# Refining a Three-Helix Minibinder Against an Archaeal ATPase

The target is an ATPase from Archaea; the sequence shown may be only one domain of it.

Target sequence: MCLWVPEVTVVKRDGSREPFIYEKVVVSCLKAGATLEAARRIATKVLARLIAEDRKEVAAKELTRWILGMLREENEEWYRNWVVFDRAVKRRKTEEELKQREERG

Starting design of the binder: SAEEVMRILRKNFKRLKNALKKIVEELGGDTAEKYAEYFLEDFEDMKDDFEDADDDFDPVAELLESQKEDLKAFLEELLSQ

Predicted starting complex, target first:
Amino acid sequence: MCLWVPEVTVVKRDGSREPFIYEKVVVSCLKAGATLEAARRIATKVLARLIAEDRKEVAAKELTRWILGMLREENEEWYRNWVVFDRAVKRRKTEEELKQREERG
Amino acid sequence: SAEEVMRILRKNFKRLKNALKKIVEELGGDTAEKYAEYFLEDFEDMKDDFEDADDDFDPVAELLESQKEDLKAFLEELLSQ
Repeated sequence: MCLWVPEVTVVKRDGSREPFIYEKVVVSCLKAGATLEAARRIATKVLARLIAEDRKEVAAKELTRWILGMLREENEEWYRNWVVFDRAVKRRKTEEELKQREERG
Repeated sequence: SAEEVMRILRKNFKRLKNALKKIVEELGGDTAEKYAEYFLEDFEDMKDDFEDADDDFDPVAELLESQKEDLKAFLEELLSQ
């Protein structure tokens, strides 16, 4: 059974455009420390959402938000690894998670 | 911190190599090469980012270059089997 992948364009912050690639999502999850099974599951969920919403374009930051959410649901450590990498390379903050500051209230 | 990044990179690199081995076994060498190309590209991008960042992260860039070369060698050996 062949894998069918829709033609979706990813729009980056700088306006540049590239094709959505399932395997790049898998790689991103593996980089964060996810197991191969979890990485494939997350990439499949992303693909399924793009198909269900009939998306022809998606912002890179939107994809990142979806992937980070799914990583966190499966394993907090994988999410933390991604945040560590992101903070170390760029001054960009994880928009929604940083506002919480780990407060309970 | 650079130490924290390097610890994560080393831990995840072992997991990464195991994942590629599993991909070869389950999906074949052509598919594994495709994933490896994306990994190598990502390692190079990260290395460039850390080289342009704070000098405190220069050891991270060196580790990434070393891991990139190890991955290339690992993939060659893996596909020769």

Every structure and every effect on binding described here was computed by a structure prediction model, so each is a reasonable guess rather than a measurement.

## 1. Lys11 and Asp42

The first step made two swaps at once: serine in place of Lys11 on the binder's first helix, and tyrosine in place of Asp42 on its second. Lys11 had formed a salt bridge with the target's Glu77, while Asp42 had packed against the target's Lys31 and paired with its charge.

What the two swaps together did to predicted binding was leave it about as it was, and the starting design remained the running best. Ser11 made no steady contact with the target. Tyr42 packed on Val27 and Lys31, and the binder's Lys34 now lay against Glu23. Possibly the new packing made up for the two lost charge pairs, but the swaps were not separated.

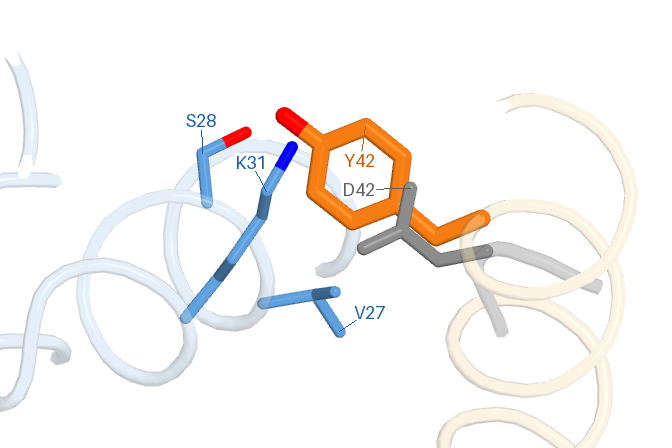
Tyrosine in place of Asp42, near the target's Val27, Ser28 and Lys31, with the old side chain in gray, the new one in orange and the target's residues in blue. These views use one predicted model apiece and draw its polar contacts as dashes; the text follows the consensus of the predictions, so the two can differ.

## 2. Leu9

The next swap put lysine in place of Leu9, on the first helix. Leu9 had rested against the target's Phe85, one greasy side chain against another.

Following this swap, the modelled complex showed severely impaired binding, and the starting design stayed the running best. The model could not place Lys9 reliably, so there were no new contacts to read. A likely reason is that a charged side chain is a poor partner for an aromatic, water-avoiding one.

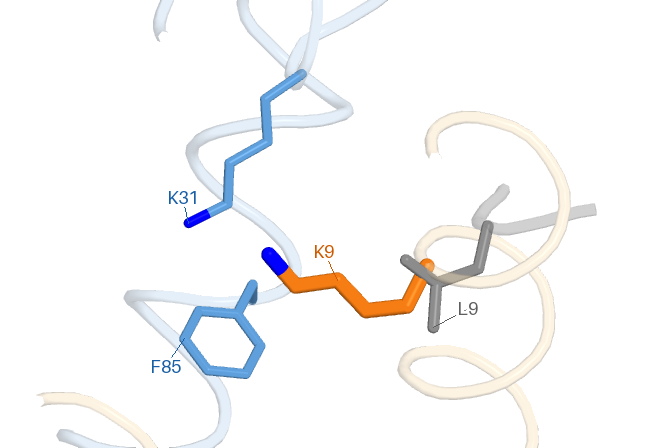
Lysine in place of Leu9, with the target's Lys31 and Phe85.

## 3. Phe39

On the second helix, leucine was put in place of Phe39, whose ring had packed on the target's Val27 and Leu30.

Against the target, leucine at this position made for a better binder, by prediction, and it was carried forward. Leu39 kept its hold on Val27 but no longer touched Leu30. The binder's Leu16, on the first helix, packed there instead, and Lys34 settled against Glu23. The smaller side chain may have left room for Leu16 to reach Leu30.

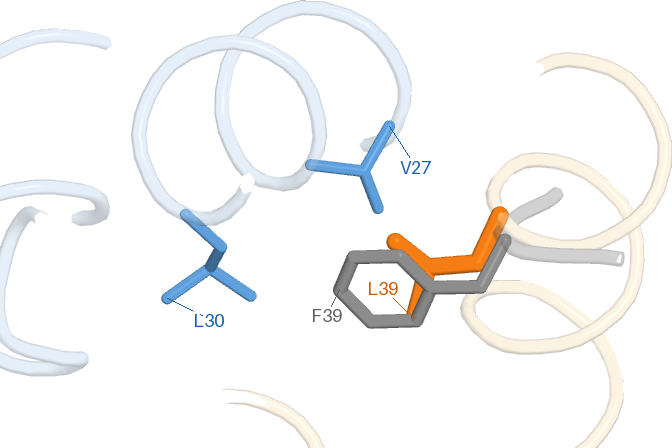
Leucine in place of Phe39, with the target's Val27 and Leu30.

## 4. Tyr35 and Asp49

Two second-helix swaps came together: tryptophan in place of Tyr35, and glutamate in place of Asp49. Tyr35 had packed on the target's Glu23 and Val26; Asp49 had made only slight contact with Val89.

The takeaway for the pair was that predicted binding deteriorated sharply, so the running best was still the design with Leu39. Yet Trp35 kept both old contacts and added Leu36 and Arg40, and Glu49 packed more firmly on Val89. The contacts do not explain the result, and neither swap can be blamed alone.

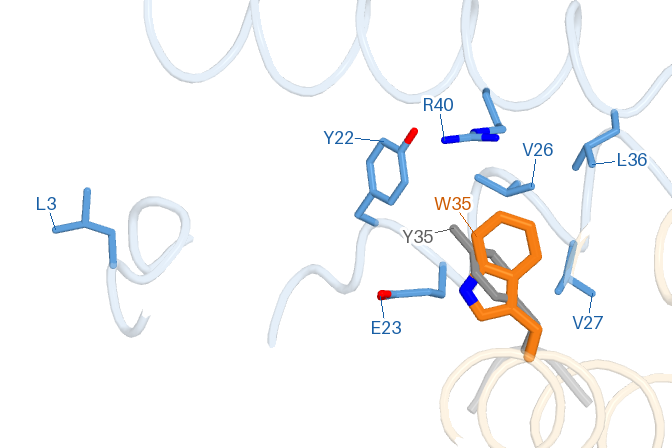
Tryptophan in place of Tyr35, with the target's Leu3, Tyr22, Glu23, Val26, Val27, Leu36 and Arg40.

## 5. Tyr35 and Tyr38

Here phenylalanine went in place of Tyr35 and glutamate in place of Tyr38, one helical turn further along. Tyr35 had packed on the target's Glu23 and Val26, and Tyr38 on Ile21, Glu23 and Lys24.

What this pair did to predicted binding was weaken it, and the running best did not change. Phe35 held Glu23 and exchanged Val26 for Val27, but Glu38 kept only a faint touch on Ile21. Elsewhere, Lys34 lost its packing and salt bridge with Glu23, and Asn12 came away from Gly33. Placing a negative charge near Glu23 may have contributed, though the two swaps were tested only together.

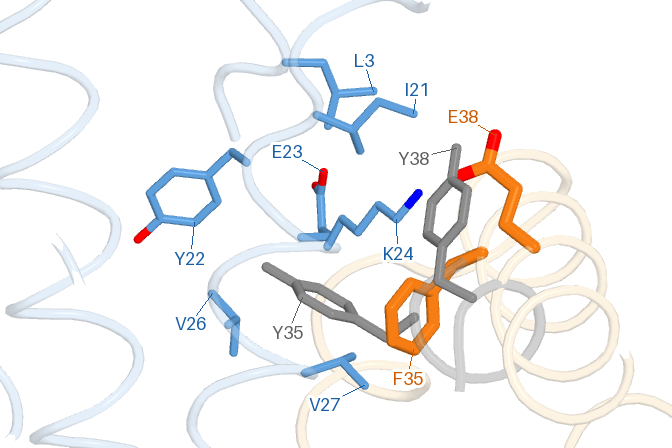
Phenylalanine in place of Tyr35 and glutamate in place of Tyr38, with the target's Leu3, Ile21, Tyr22, Glu23, Lys24, Val26 and Val27.

## 6. Phe57

Tyrosine was put in place of Phe57, on the third helix, where the ring had packed on the target's Ala88.

Following the swap, the modelled complex showed essentially unchanged binding, and Phe57 was kept in the running best. Tyr57 packed on Ala88 just as its predecessor had. The two side chains share an aromatic ring, and the added hydroxyl found no listed partner, which fits the flat result.

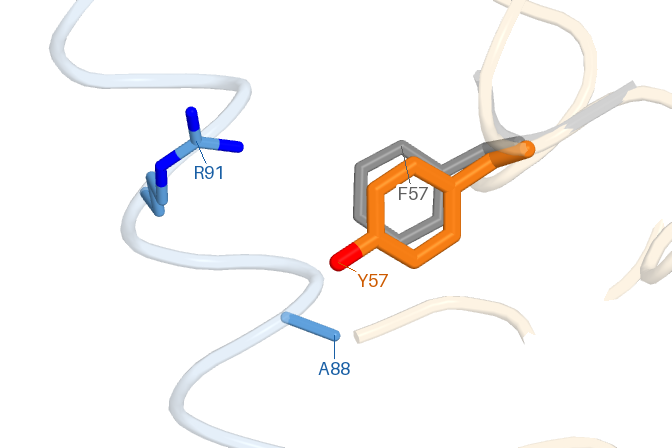
Tyrosine in place of Phe57, with the target's Ala88 and Arg91.

## 7. Arg15 and Phe50

This step paired lysine in place of Arg15, on the first helix, with tyrosine in place of Phe50, on the second. Arg15 had hydrogen-bonded to the backbone of the target's Gly33; Phe50 had packed on Ala88 and Val89.

Against the target, the double swap made for a better binder, according to the model, and both changes were carried forward. Lys15 packed on Gly33. Tyr50 still packed on Val89 and gained a hydrogen bond to the backbone of Phe85. That bond, which phenylalanine's side chain cannot make, is a plausible source of the gain, but the swaps arrived together and the credit stays shared.

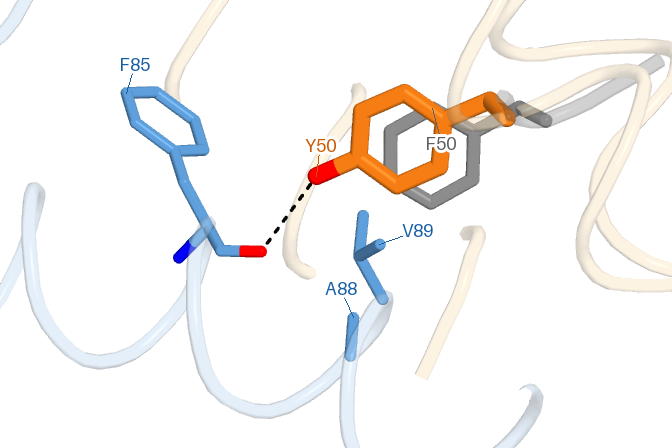
Tyrosine in place of Phe50, with the target's Phe85, Ala88 and Val89.

## 8. Leu9 again

Lysine in place of Leu9 was tried a second time, now on the improved background. Leu9 was still packed on the target's Phe85.

The takeaway for the swap was that predicted binding again deteriorated sharply, and Leu9 stayed in the running best. Once more the model gave no trustworthy placement for Lys9. The changes made since the earlier attempt had not made the position tolerant of lysine, in keeping with a mismatch between a charge and a greasy surface.

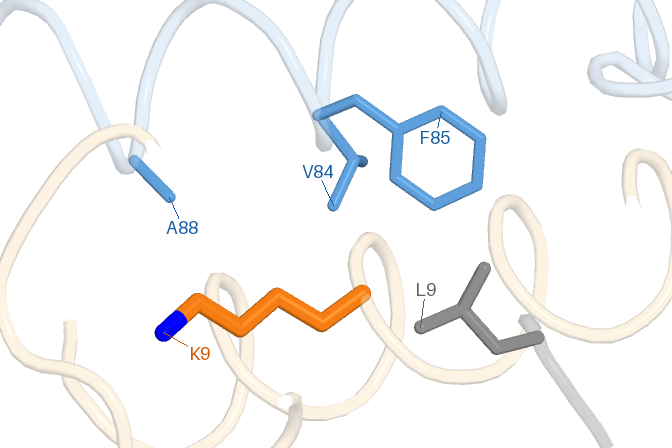
Lysine in place of Leu9, laid onto the earlier design's pose, with the target's Val84, Phe85 and Ala88.

## 9. Lys15

Glutamine was put in place of Lys15, the first-helix residue packed on the target's Gly33.

What this swap did to predicted binding was leave it about as it was, so Lys15 remained in the running best. Gln15 hydrogen-bonded to the backbone of Gly33 and Ala34. Both side chains are long and polar, and the position seemed to accept either, with or without a positive charge.

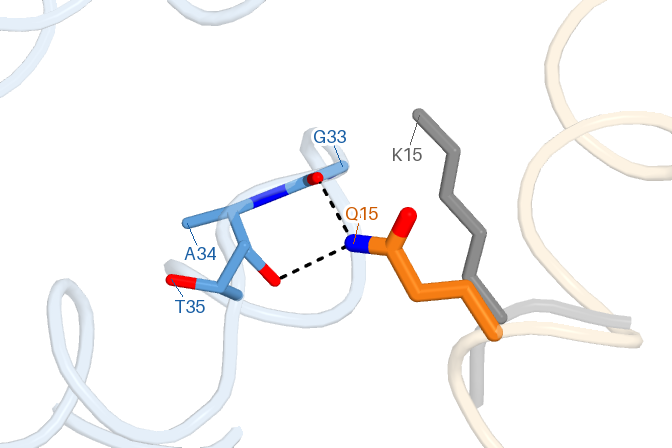
Glutamine in place of Lys15, with the target's Gly33, Ala34 and Thr35.

## 10. Ala19

Serine was put in place of Ala19, a small first-helix residue lying against the target's Leu30.

Following the swap, the modelled complex showed binding much as before, and the running best kept Ala19. Ser19 still packed on Leu30, and the binder's Tyr35 added a contact with Val27. Serine is only slightly larger than alanine, so a small effect is unsurprising.

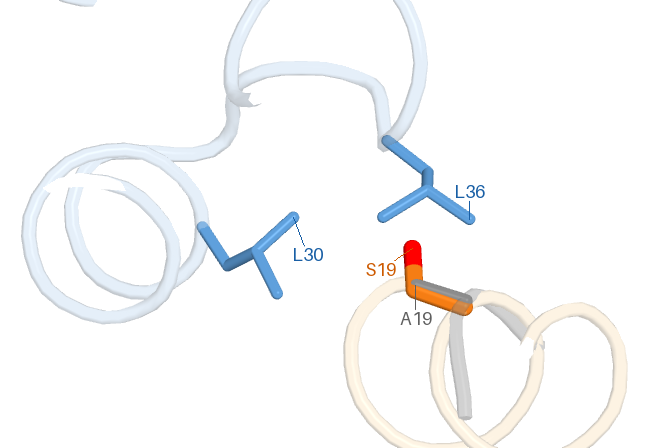
Serine in place of Ala19, with the target's Leu30 and Leu36.

## 11. Ile8

Histidine was put in place of Ile8, which had packed from the first helix on the target's Asn81, Val84 and Phe85.

Against the target, histidine here made for a far worse binder, by prediction, and Ile8 was retained in the running best. His8 still packed on Val84 and Phe85 and hydrogen-bonded to Asn81, as did the binder's Asn12. Those polar gains evidently did not compensate in the model; perhaps a more polar side chain suited this largely greasy patch poorly.

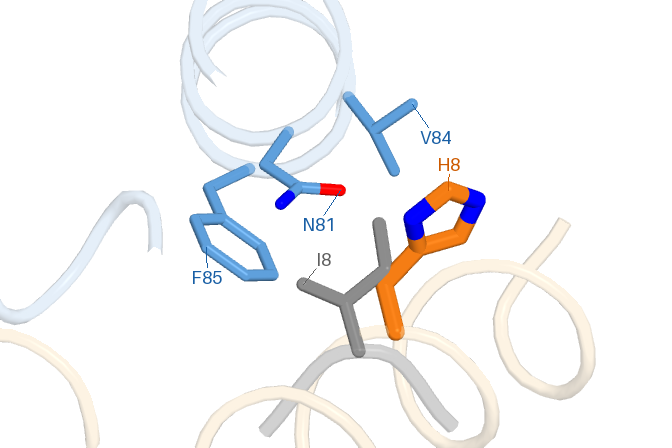
Histidine in place of Ile8, with the target's Asn81, Val84 and Phe85.

## 12. Ile8 again

The same position was then given glutamine in place of Ile8, which still packed on the target's Asn81, Val84 and Phe85.

The takeaway for this swap was that predicted binding deteriorated, and the running best again kept Ile8. Gln8 held on to Phe85 alone. As with histidine, a polar side chain had replaced a purely hydrocarbon one, and here packing was lost as well.

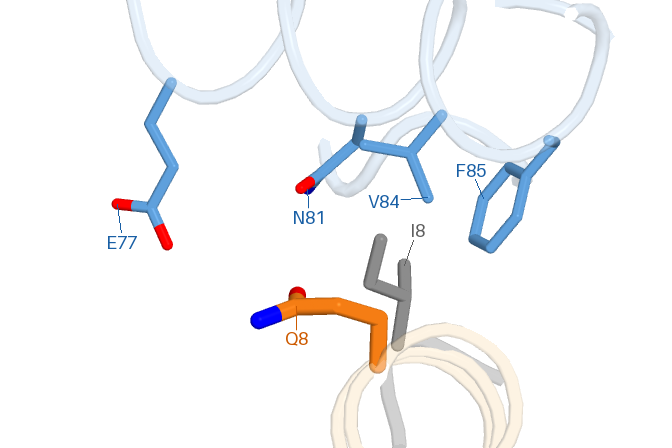
Glutamine in place of Ile8, with the target's Glu77, Asn81, Val84 and Phe85.

## 13. Lys34

Arginine was put in place of Lys34, near the start of the second helix, where lysine had packed on the target's Glu23 and formed a salt bridge with it.

What the swap did to predicted binding was leave it nearly unchanged, so Lys34 stayed in the running best. Arg34 preserved the salt bridge. Both residues carry a positive charge, which is probably what matters most opposite a glutamate.

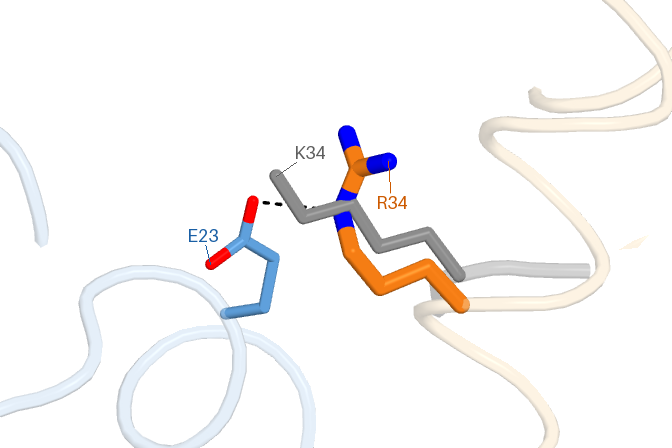
Arginine in place of Lys34, with the target's Glu23.

## 14. Tyr38

Phenylalanine was put in place of Tyr38, which had packed on the target's Ile21, Glu23 and Lys24.

Following the swap, the modelled complex showed about the same binding, and Tyr38 was kept in the running best. Phe38 packed on the same three residues. The ring seems to do the work here, with the hydroxyl adding little.

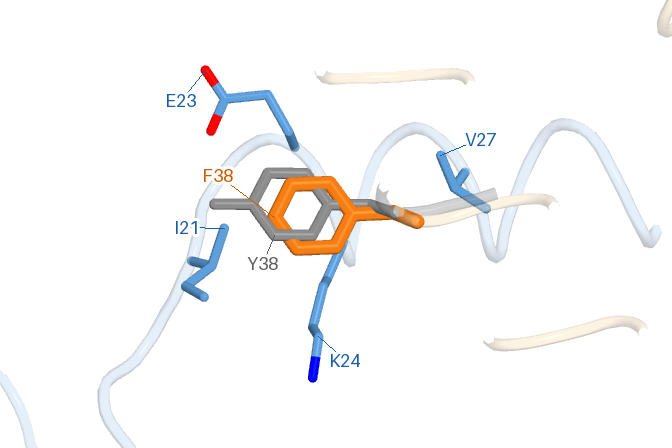
Phenylalanine in place of Tyr38, with the target's Ile21, Glu23, Lys24 and Val27.

## 15. Val5

Tyrosine was put in place of Val5, near the start of the first helix, where valine had packed on the target's Phe85.

Against the target, tyrosine here made for a worse binder, in the model's estimate, and the running best kept Val5. Tyr5 packed on Val84 and Ala88 instead of Phe85. Nearby, Glu4 lost its contact with Val84, and Tyr50 lost its hydrogen bond to the backbone of Phe85. The larger side chain probably disturbed its neighbors.

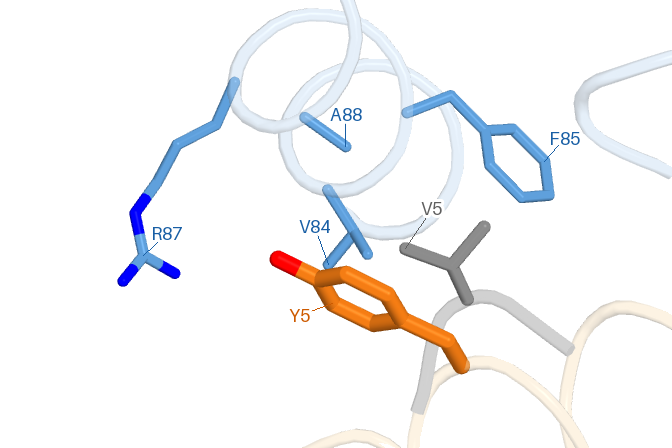
Tyrosine in place of Val5, with the target's Val84, Phe85, Arg87 and Ala88.

## 16. Leu16

Isoleucine was put in place of Leu16, the first-helix residue packed on the target's Leu30.

The takeaway for this swap was that predicted binding improved, and Ile16 was carried forward. Ile16 packed on Leu30 as leucine had, while the binder's Asp54, in a loop, formed a salt bridge with Arg91. The contacts at position 16 itself do not account for the gain, and why Asp54 changed is unclear.

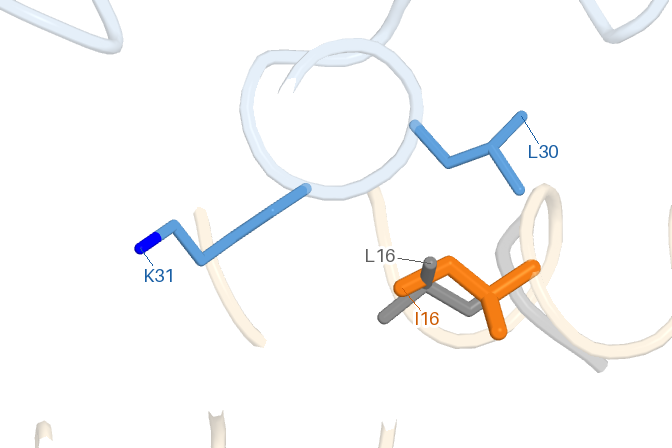
Isoleucine in place of Leu16, with the target's Leu30 and Lys31.

## The overall best

The design carrying Lys15, Ile16, Leu39 and Tyr50 was the best of all, predicted to bind far better than the start.

Final design: SAEEVMRILRKNFKKIKNALKKIVEELGGDTAEKYAEYLLEDFEDMKDDYEDADDDFDPVAELLESQKEDLKAFLEELLSQ

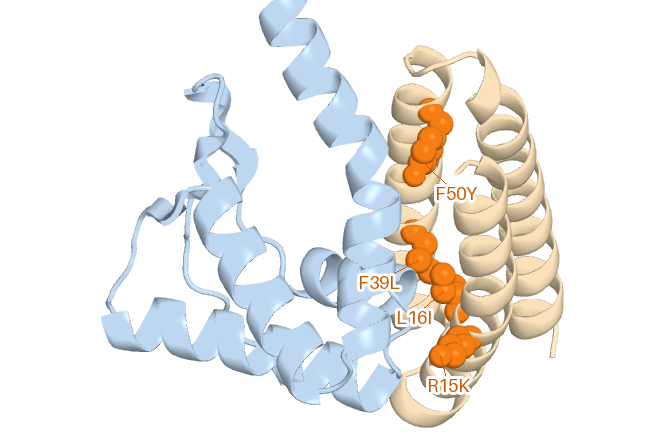
The whole final complex, with the target in pale blue, the binder in pale orange, and the side chains that differ from the start as orange spheres.

## What this target wants from a binder

The predictions favor a greasy first-helix face against the target's Val84 and Phe85. Ile8 and Leu9 should stay hydrocarbon: both polar replacements at 8 and lysine at 9 were predicted to hurt. Val5 is best kept small, since tyrosine fared worse.

Around Val27 and Leu30, the predictions favor leucine at 39 and isoleucine at 16, with a small residue at 19. Position 38 wants an aromatic ring, with or without the hydroxyl. Glutamate there is suspect, though it was tested only alongside a change at 35. Tyr35 is best left alone for now, as both pairs of swaps that altered it did worse.

At the edges, charge should match charge. A positive side chain at 34 suits Glu23, and Asp42 and Lys11 sit opposite Lys31 and Glu77, although losing both together, with tyrosine at 42, cost little. Position 15 accepts lysine or glutamine beside Gly33. Tyrosine at 50 can reach the backbone of Phe85, but its benefit was never separated from that of Lys15.

Above all, avoid putting charged or polar groups against the greasy patch, and do not assume that extra contacts mean better predicted binding.